The binder covers a patch of profilin from Parachela where a sheet meets a short helix and neighbouring loops. The sheet exposes hydrophobic side chains among positively charged ones, and the binder, a 64-residue miniprotein, lies across it. Everything said here about structures and binding comes from computational prediction, not measurement.

Target sequence: MSWQDYVNNNLLGTGTCTGAAIAGHDGNIWAEGGDIAGRVTQAELTKISNAFNDPSGFQADGVRIGGDRYIYLTSDGTVMRIKKGAGGAIIVKTGQAIILATYNDTIQPGQCSVVVEKLGDYLKSVGY

Starting binder: QSLDDLSLEEAERVYRDFLREFERARREGEFRFREISSVRNEEDFQDYLEYLEEVLERARRAAQ

Predicted structure:
Amino acid sequence: MSWQDYVNNNLLGTGTCTGAAIAGHDGNIWAEGGDIAGRVTQAELTKISNAFNDPSGFQADGVRIGGDRYIYLTSDGTVMRIKKGAGGAIIVKTGQAIILATYNDTIQPGQCSVVVEKLGDYLKSVGY
Amino acid sequence: QSLDDLSLEEAERVYRDFLREFERARREGEFRFREISSVRNEEDFQDYLEYLEEVLERARRAAQ
Repeated sequence: MSWQDYVNNNLLGTGTCTGAAIAGHDGNIWAEGGDIAGRVTQAELTKISNAFNDPSGFQADGVRIGGDRYIYLTSDGTVMRIKKGAGGAIIVKTGQAIILATYNDTIQPGQCSVVVEKLGDYLKSVGY
Repeated sequence: QSLDDLSLEEAERVYRDFLREFERARREGEFRFREISSVRNEEDFQDYLEYLEEVLERARRAAQ
């Protein structure tokens, strides 16, 4: 299963994510899809990866995804939650990857979180 | 501490304190939240409040 298959099937295909990306901790995009494809950048993803260790910059300035500003809500070192209007994003950091998924006002954030965290747990279990 | 891990009492306190800050912000016309300065306007306050409502609801269910 390719990285794009994970984005297409395990994230977007669940109906709980409107956009998705999987990247390395260096922000290099392995796959992307949905409403952030072609918009989210390596620089944005690198900042997100680093913020799991120190979210103070996001607390001060918010989080940019595809140039859109989200407010920082919370994180626990492995899962980060951010919000823009009735939508938002869930980010999970694994040993090698960042999984980013966006959702809109038709999706409960918890539904998106379950899907993203499940993929994150799987990737961790297979060495990623 | 993650907001996802709050007890009901903690969630109620965080929610109440934030409502007090939101009321102050509306009264004074300055939308600044010291803990998270990226919350910069009324819309940001409303977005954060909506998340705290979800946190509180989740904590209430867990306490039942």

Binder residues 2 to 4 lie beside the target's T74, D76 and R81. The binder's loop at 36 to 40 runs along the target's Q59 to D61 and reaches R69, while its second helix crosses I71, L73 and K83. Each design makes swaps in the template, the best binder so far, and is compared with it.

## Design 1: positions 40, 44 and 51

Provided the binder carries R to Q at position 40, D to R at 44 and Y to A at 51, its predicted hold loosens sharply. No reliable pose emerges. Arginine at 44 replaces a salt bridge to the target's R69 with a like charge, and alanine removes the ring resting on the target's L73, T74 and R81. Either could be costly.

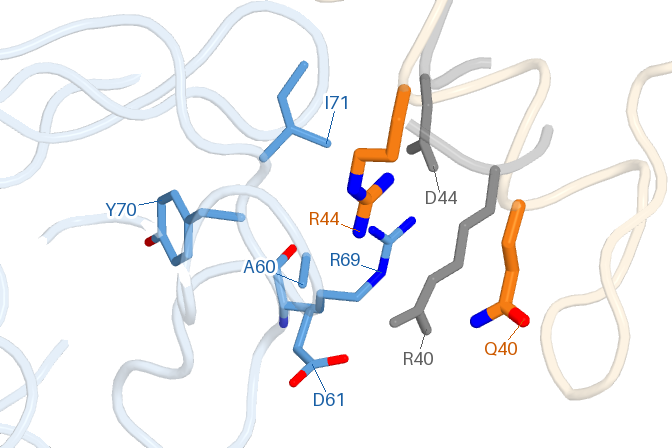
D to R at 44 and R to Q at 40, overlaid on the template's pose near target R69 and I71, with old side chains gray, new ones orange and target residues blue. These views use one predicted model apiece and draw its polar contacts as dashes; the description keeps to bonds found in a majority of the models.

## Design 2: positions 35, 38 and 47

The variant with E to F at position 35, S to F at 38 and D to A at 47 is predicted to engage the target far more weakly. Position 35 makes no lasting contact either way. Binder residue 38 loses its hydrogen bonds to the target's A60 and R69, its neighbours 36 and 37 let go, and alanine at 47 drops a hydrogen bond to the target's G85. The ring at 38 may be too bulky for this loop.

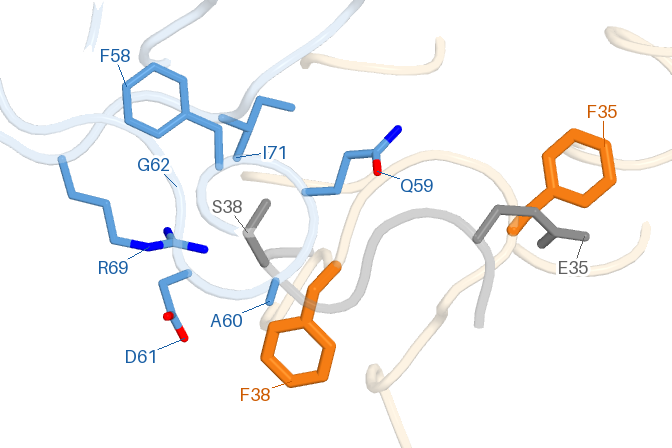
S to F at 38 and E to F at 35, with target F58 to G62 and R69.

## Design 3: positions 3, 48 and 54

With L to Q at position 3, Y to F at 48 and E to T at 54, the binder likely ranks far below the template. Its placement becomes uncertain. In the template, L3 meets the target's T74, Y48 covers I71 and L73, and E54 only grazes P109. These contacts do not single out a cause.

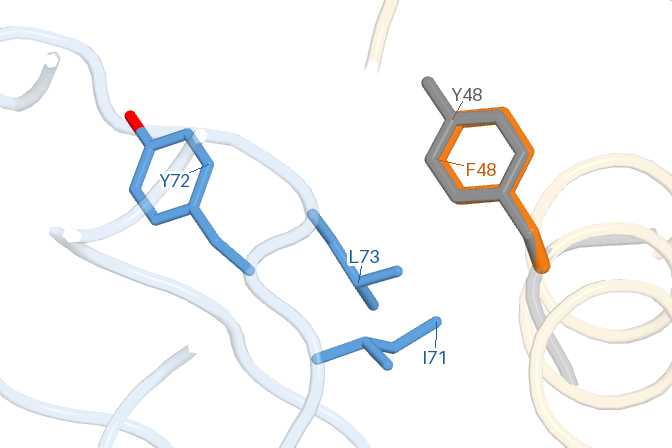
Y to F at 48, with target I71, Y72 and L73.

## Design 4: positions 47 and 54

With D to P at position 47 and E to I at 54 in place, predicted binding falls steeply. Proline reaches the target's I71 but lacks aspartate's hydrogen bond to G85, and isoleucine just brushes L73. The pose shifts, and binder residues 2 and 3 lose their hydrogen bonds to the target's T74. Proline has no backbone NH and may distort the helix.

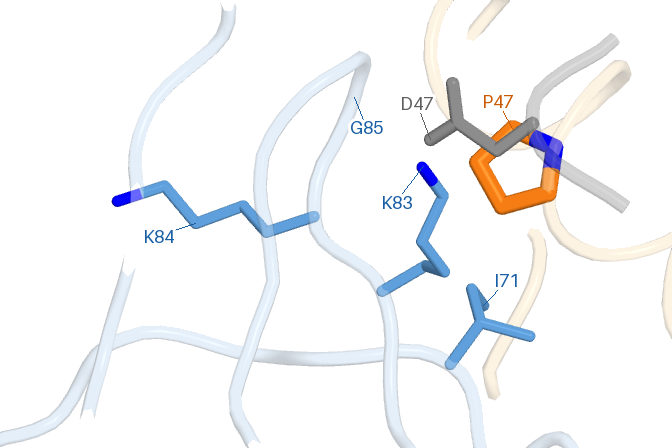
D to P at 47, with target I71, K83 and G85.

## Design 5: positions 36 and 47

For the variant with I to F at position 36 and D to Y at 47, predicted affinity falls. Phenylalanine only skims the target's Q59, where isoleucine sat snugly. Tyrosine leaves the target's K83 for G85 and A86, and the binder's E50 loses its salt bridge to K83, suggesting that a ring fits poorly here.

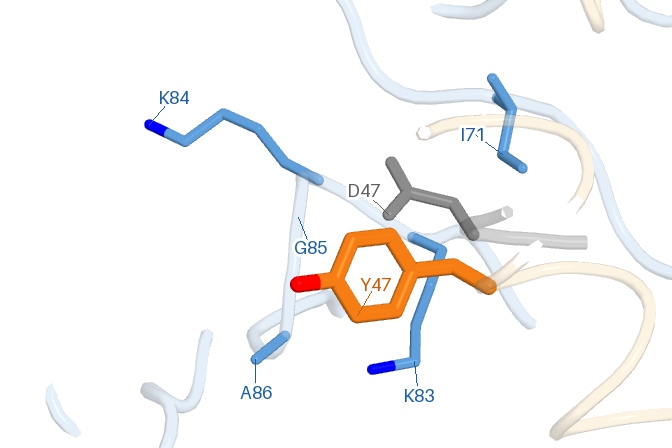
D to Y at 47, with target K83, G85 and A86.

## Design 6: positions 38, 40 and 47

Given S to G at position 38, R to E at 40 and D to Y at 47, the modelled hold loosens greatly. No pose is dependable. Glutamate should suit the target's nearby R69, but glycine removes a hydrogen-bonding hydroxyl and makes the loop more flexible, while tyrosine repeats a swap from design 5.

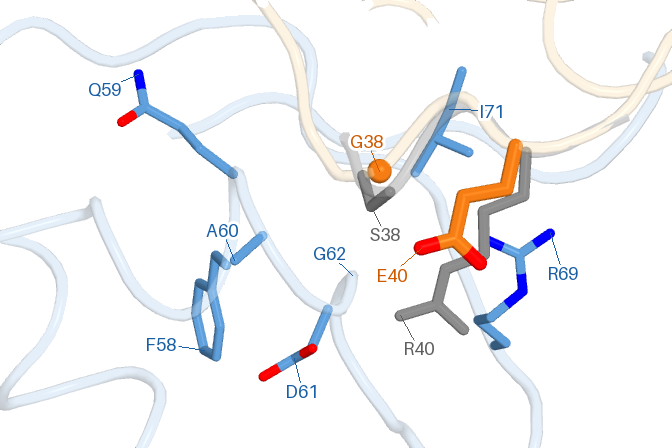
S to G at 38 and R to E at 40, overlaid on the template's pose near target Q59 to D61 and R69.

## Design 7: positions 3, 51 and 54

The variant with L to Y at position 3, Y to W at 51 and E to R at 54 is expected to engage the target much less strongly. The prediction settles on no pose. Binder residues 3 and 51 both touch the target's T74, so enlarging both may crowd it, and arginine adds positive charge near the target's R81 and K83.

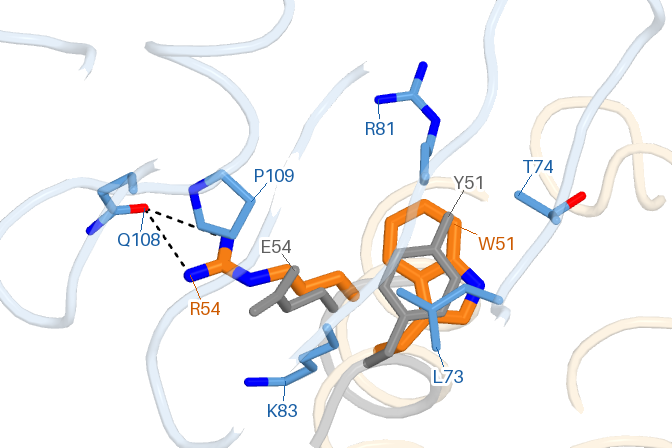
Y to W at 51 and E to R at 54, with target L73, T74, R81 and K83.

## Design 8: positions 4, 47 and 48

With D to S at position 4, D to F at 47 and Y to H at 48, the binder likely ranks far beneath the template. It cannot be placed reliably. Serine cannot keep the salt bridge to the target's R81, phenylalanine puts a ring beside G85, and histidine offers I71 and L73 a more polar cover. Their effects cannot be separated.

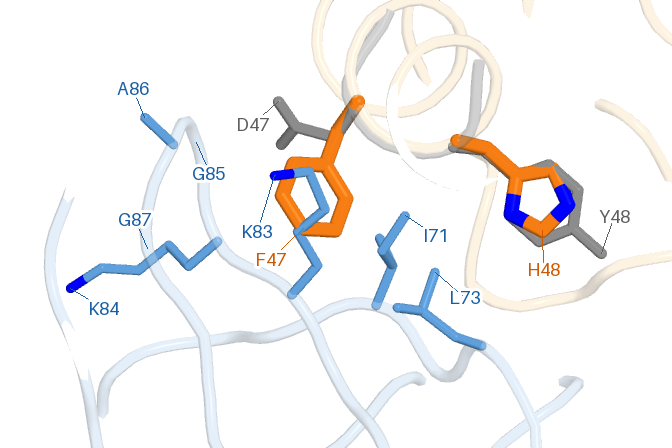
D to F at 47 and Y to H at 48, overlaid on the template's pose near target I71, L73 and G85.

## Design 9: position 3

With L to W at position 3 in place, predicted binding falls. Leucine nestles against the target's T74 and hydrogen-bonds to it through the backbone, whereas tryptophan only brushes T74 and R81. The binder's Y51 also leaves R81, and its loop loosens at the target's Q59. The indole appears too large to sit as leucine does.

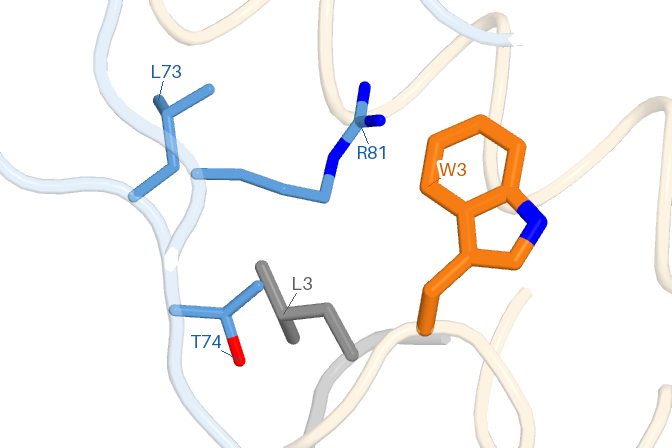
L to W at 3, with target L73, T74 and R81.

## Design 10: positions 2, 47 and 50

For the variant with S to G at position 2, D to P at 47 and E to D at 50, computed affinity drops sharply. No trustworthy pose is found. Glycine lacks the hydroxyl serine can offer the target's T74, proline again interrupts the helix, and the shorter acid may struggle to reach the target's K83.

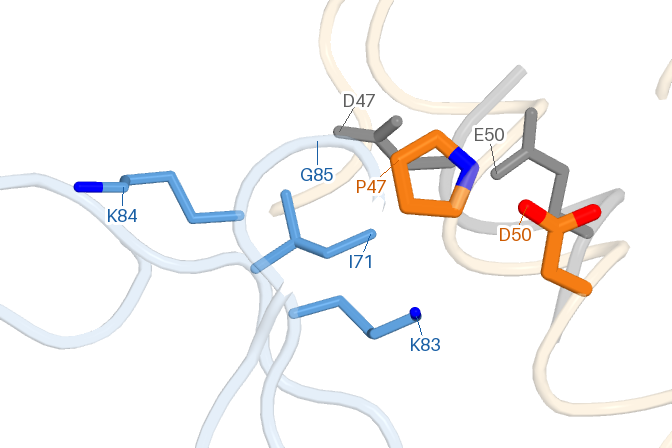
D to P at 47 and E to D at 50, with target I71, K83 and G85.

## Design 11: positions 4, 38 and 44

Provided D to W at position 4, S to H at 38 and D to I at 44 are present, the predicted hold loosens markedly. The pose is unresolved. The swaps remove the acids paired with the target's R81 and R69 and put a ring in the close-fitting loop, any of which may contribute.

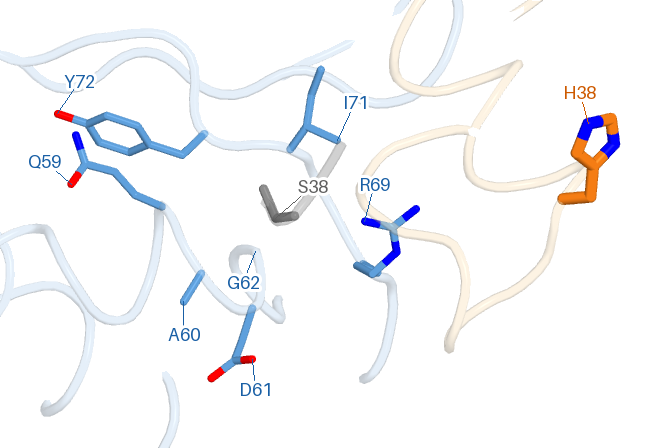
S to H at 38, overlaid on the template's pose near target Q59 to G62 and R69.

## Design 12: position 39

The variant with V to L at position 39 is predicted to engage the target more strongly than the template does. Both residues touch the target's I71, but the longer leucine may cover it better. The binder's D47 now reaches I71 too, and its E54 pairs with the target's R81, although residues 2 and 3 lose their hydrogen bonds to T74. This becomes the template.

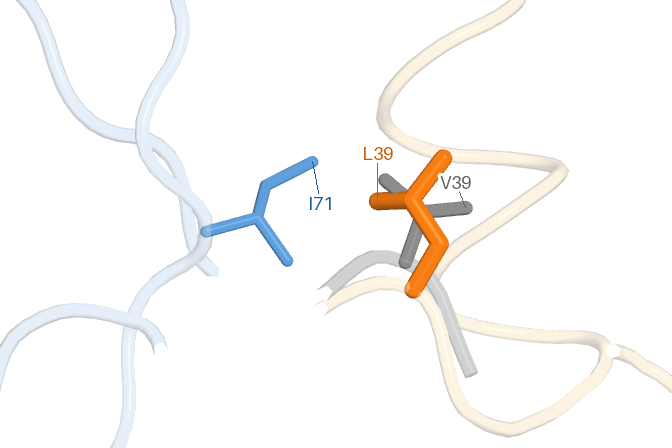
V to L at 39, with target I71.

## Design 13: positions 38 and 51

With S to D at position 38 and Y to M at 51, the binder likely ranks far below the template. Its position on the target is unclear. Aspartate brings negative charge to where serine touched the target's D61, and methionine removes the flat ring over L73 and T74. Both are plausible costs.

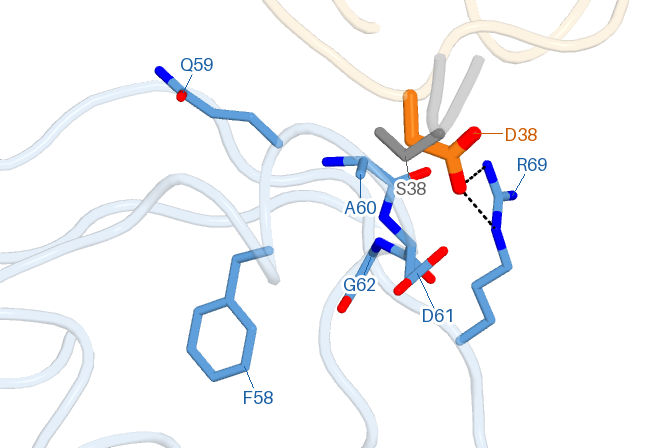
S to D at 38, with target Q59 to D61 and R69.

## Design 14: position 37

With S to G at position 37 in place, modelled binding falls. The backbone hydrogen bond to the target's Q59 survives, but the side-chain bond to the A60 backbone goes, and the binder's S38 loses its own side-chain bond to Q59. In this template, the hydroxyl seems to steady the loop.

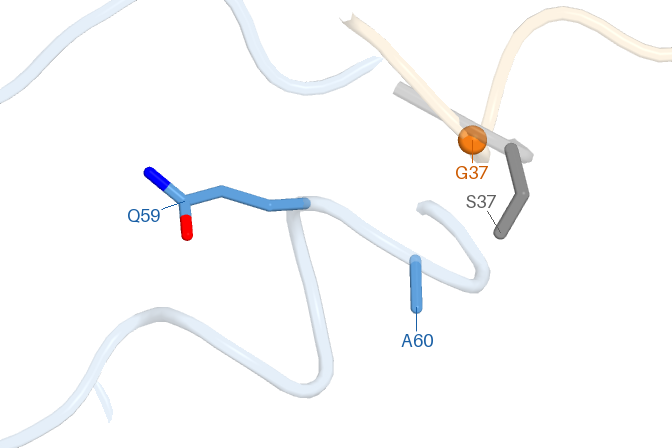
S to G at 37, with target Q59 and A60.

## Design 15: positions 4 and 51

For the variant with D to M at position 4 and Y to F at 51, predicted affinity rises. The template's D4 no longer has a stable partner, whereas methionine lies against the target's R81, perhaps along its aliphatic stem. Phenylalanine keeps tyrosine's contacts with the target's L73 and T74. The binder's L3 returns to T74, while its D47 leaves I71 and its E54 leaves R81. Both swaps enter the template, and neither can take sole credit.

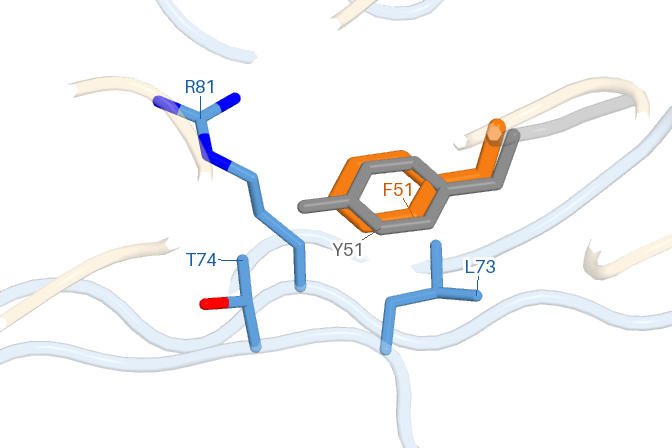
Y to F at 51, with target L73, T74 and R81.

## Design 16: positions 40 and 44

Given R to Q at position 40 and D to E at 44, the predicted hold stays about the same. The binder's R40 pairs with the target's D61 but sits near the positive R64 and R69. Glutamine gives up both attraction and repulsion and hydrogen-bonds to R69. Glutamate at 44 preserves the R69 salt bridge and the I71 contact. The template is unchanged.

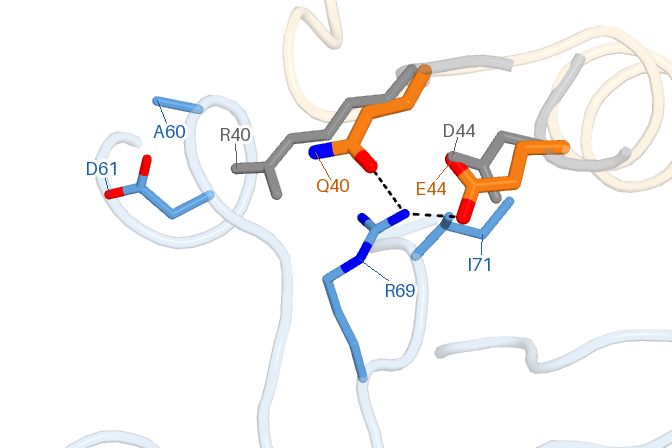
R to Q at 40 and D to E at 44, with target D61, R69 and I71.

## Design 17: positions 47, 51 and 54

The variant with D to W at position 47, F to W at 51 and E to D at 54 is predicted to engage the target far less strongly. Like tyrosine earlier, tryptophan at 47 leaves the target's K83 for G85 and A86, and the binder's E50 loses its salt bridge. Tryptophan at 51 reaches the target's R81 while the binder's M4 loses it, hinting at crowding. Residue 54 hardly participates.

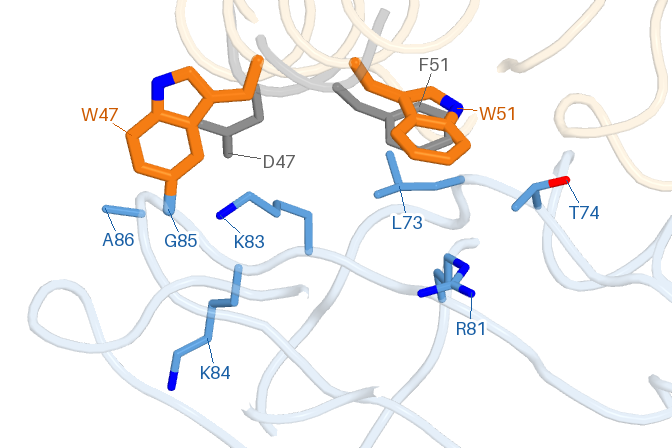
D to W at 47 and F to W at 51, with target L73, R81, G85 and A86.

## Design 18: positions 36, 37 and 47

With I to N at position 36, S to G at 37 and D to I at 47, the binder likely ranks above the template. Isoleucine at 47 gives up the hydrogen bond to the target's G85 but spans I71, K83 and G85. Asparagine trades contact with the target's Q59 for a hydrogen bond to the Y72 backbone, and the binder's S38 turns from A60 and D61 toward I71 and Y72. Glycine at 37, unfavorable alone, may permit this rearrangement or simply be outweighed. All three swaps enter the template.

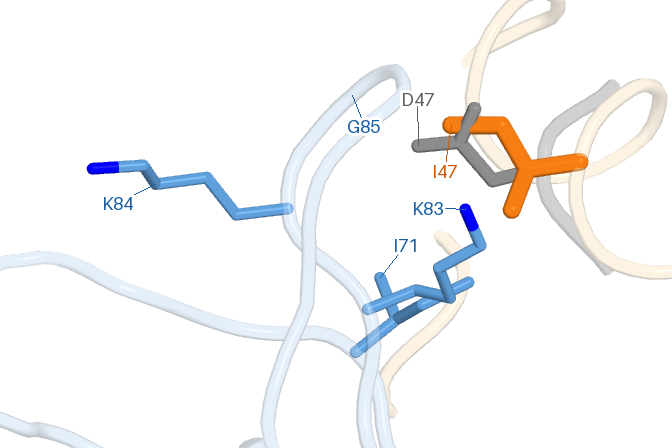
D to I at 47, with target I71, K83 and G85.

## Design 19: position 40

With R to E at position 40 in place, predicted binding stays roughly level. Arginine pairs with the target's D61 while sitting beside the like-charged R69, and glutamate pairs with R69 instead. With both charges nearby, the exchange appears even. The template keeps arginine.

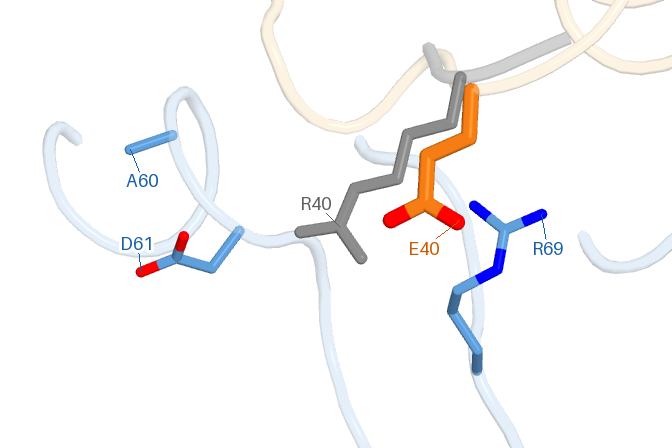
R to E at 40, with target A60, D61 and R69.

## What the target wants

Design 18 is the best overall, ranking far above the start in predicted binding, with a confidently modelled interface. It carries M4, N36, G37, L39, I47 and F51.

Final binder: QSLMDLSLEEAERVYRDFLREFERARREGEFRFRENGSLRNEEDFQIYLEFLEEVLERARRAAQ

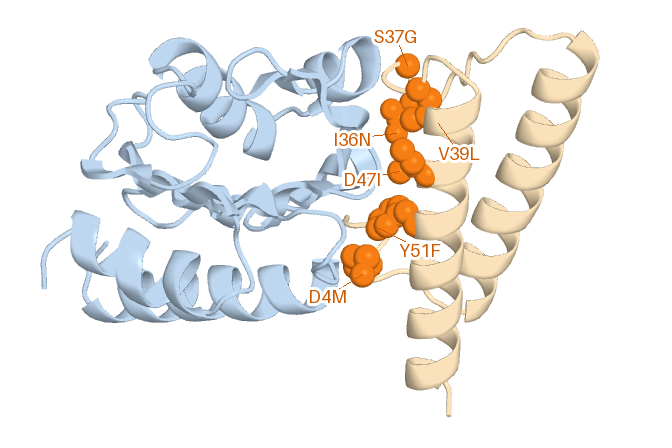
The final complex, with the target pale blue, the binder pale orange and side chains that differ from the start as orange spheres.

The predictions favor hydrophobic cover of moderate size over the target's sheet: binder L39 and I47 on I71, Y48 and F51 on L73, L3 on T74, and M4 against R81. Only leucine at 39 shows a gain in isolation, since the other retained swaps come in groups.

Around that core, they favor a small serine at binder position 38, in a loop that hydrogen-bonds to the target's Q59, R69 and Y72, and an acid at 44 to pair with R69. Position 37 prefers serine to glycine in the earlier loop, and glycine succeeds only alongside N36 and I47. Position 40 tolerates either charge.

The predictions argue against tryptophan at binder position 3. They also disfavor proline or aromatic rings at 47, tryptophan or non-aromatic residues at 51, replacing S38 and removing the acid at 44, though those warnings all come from combined swaps.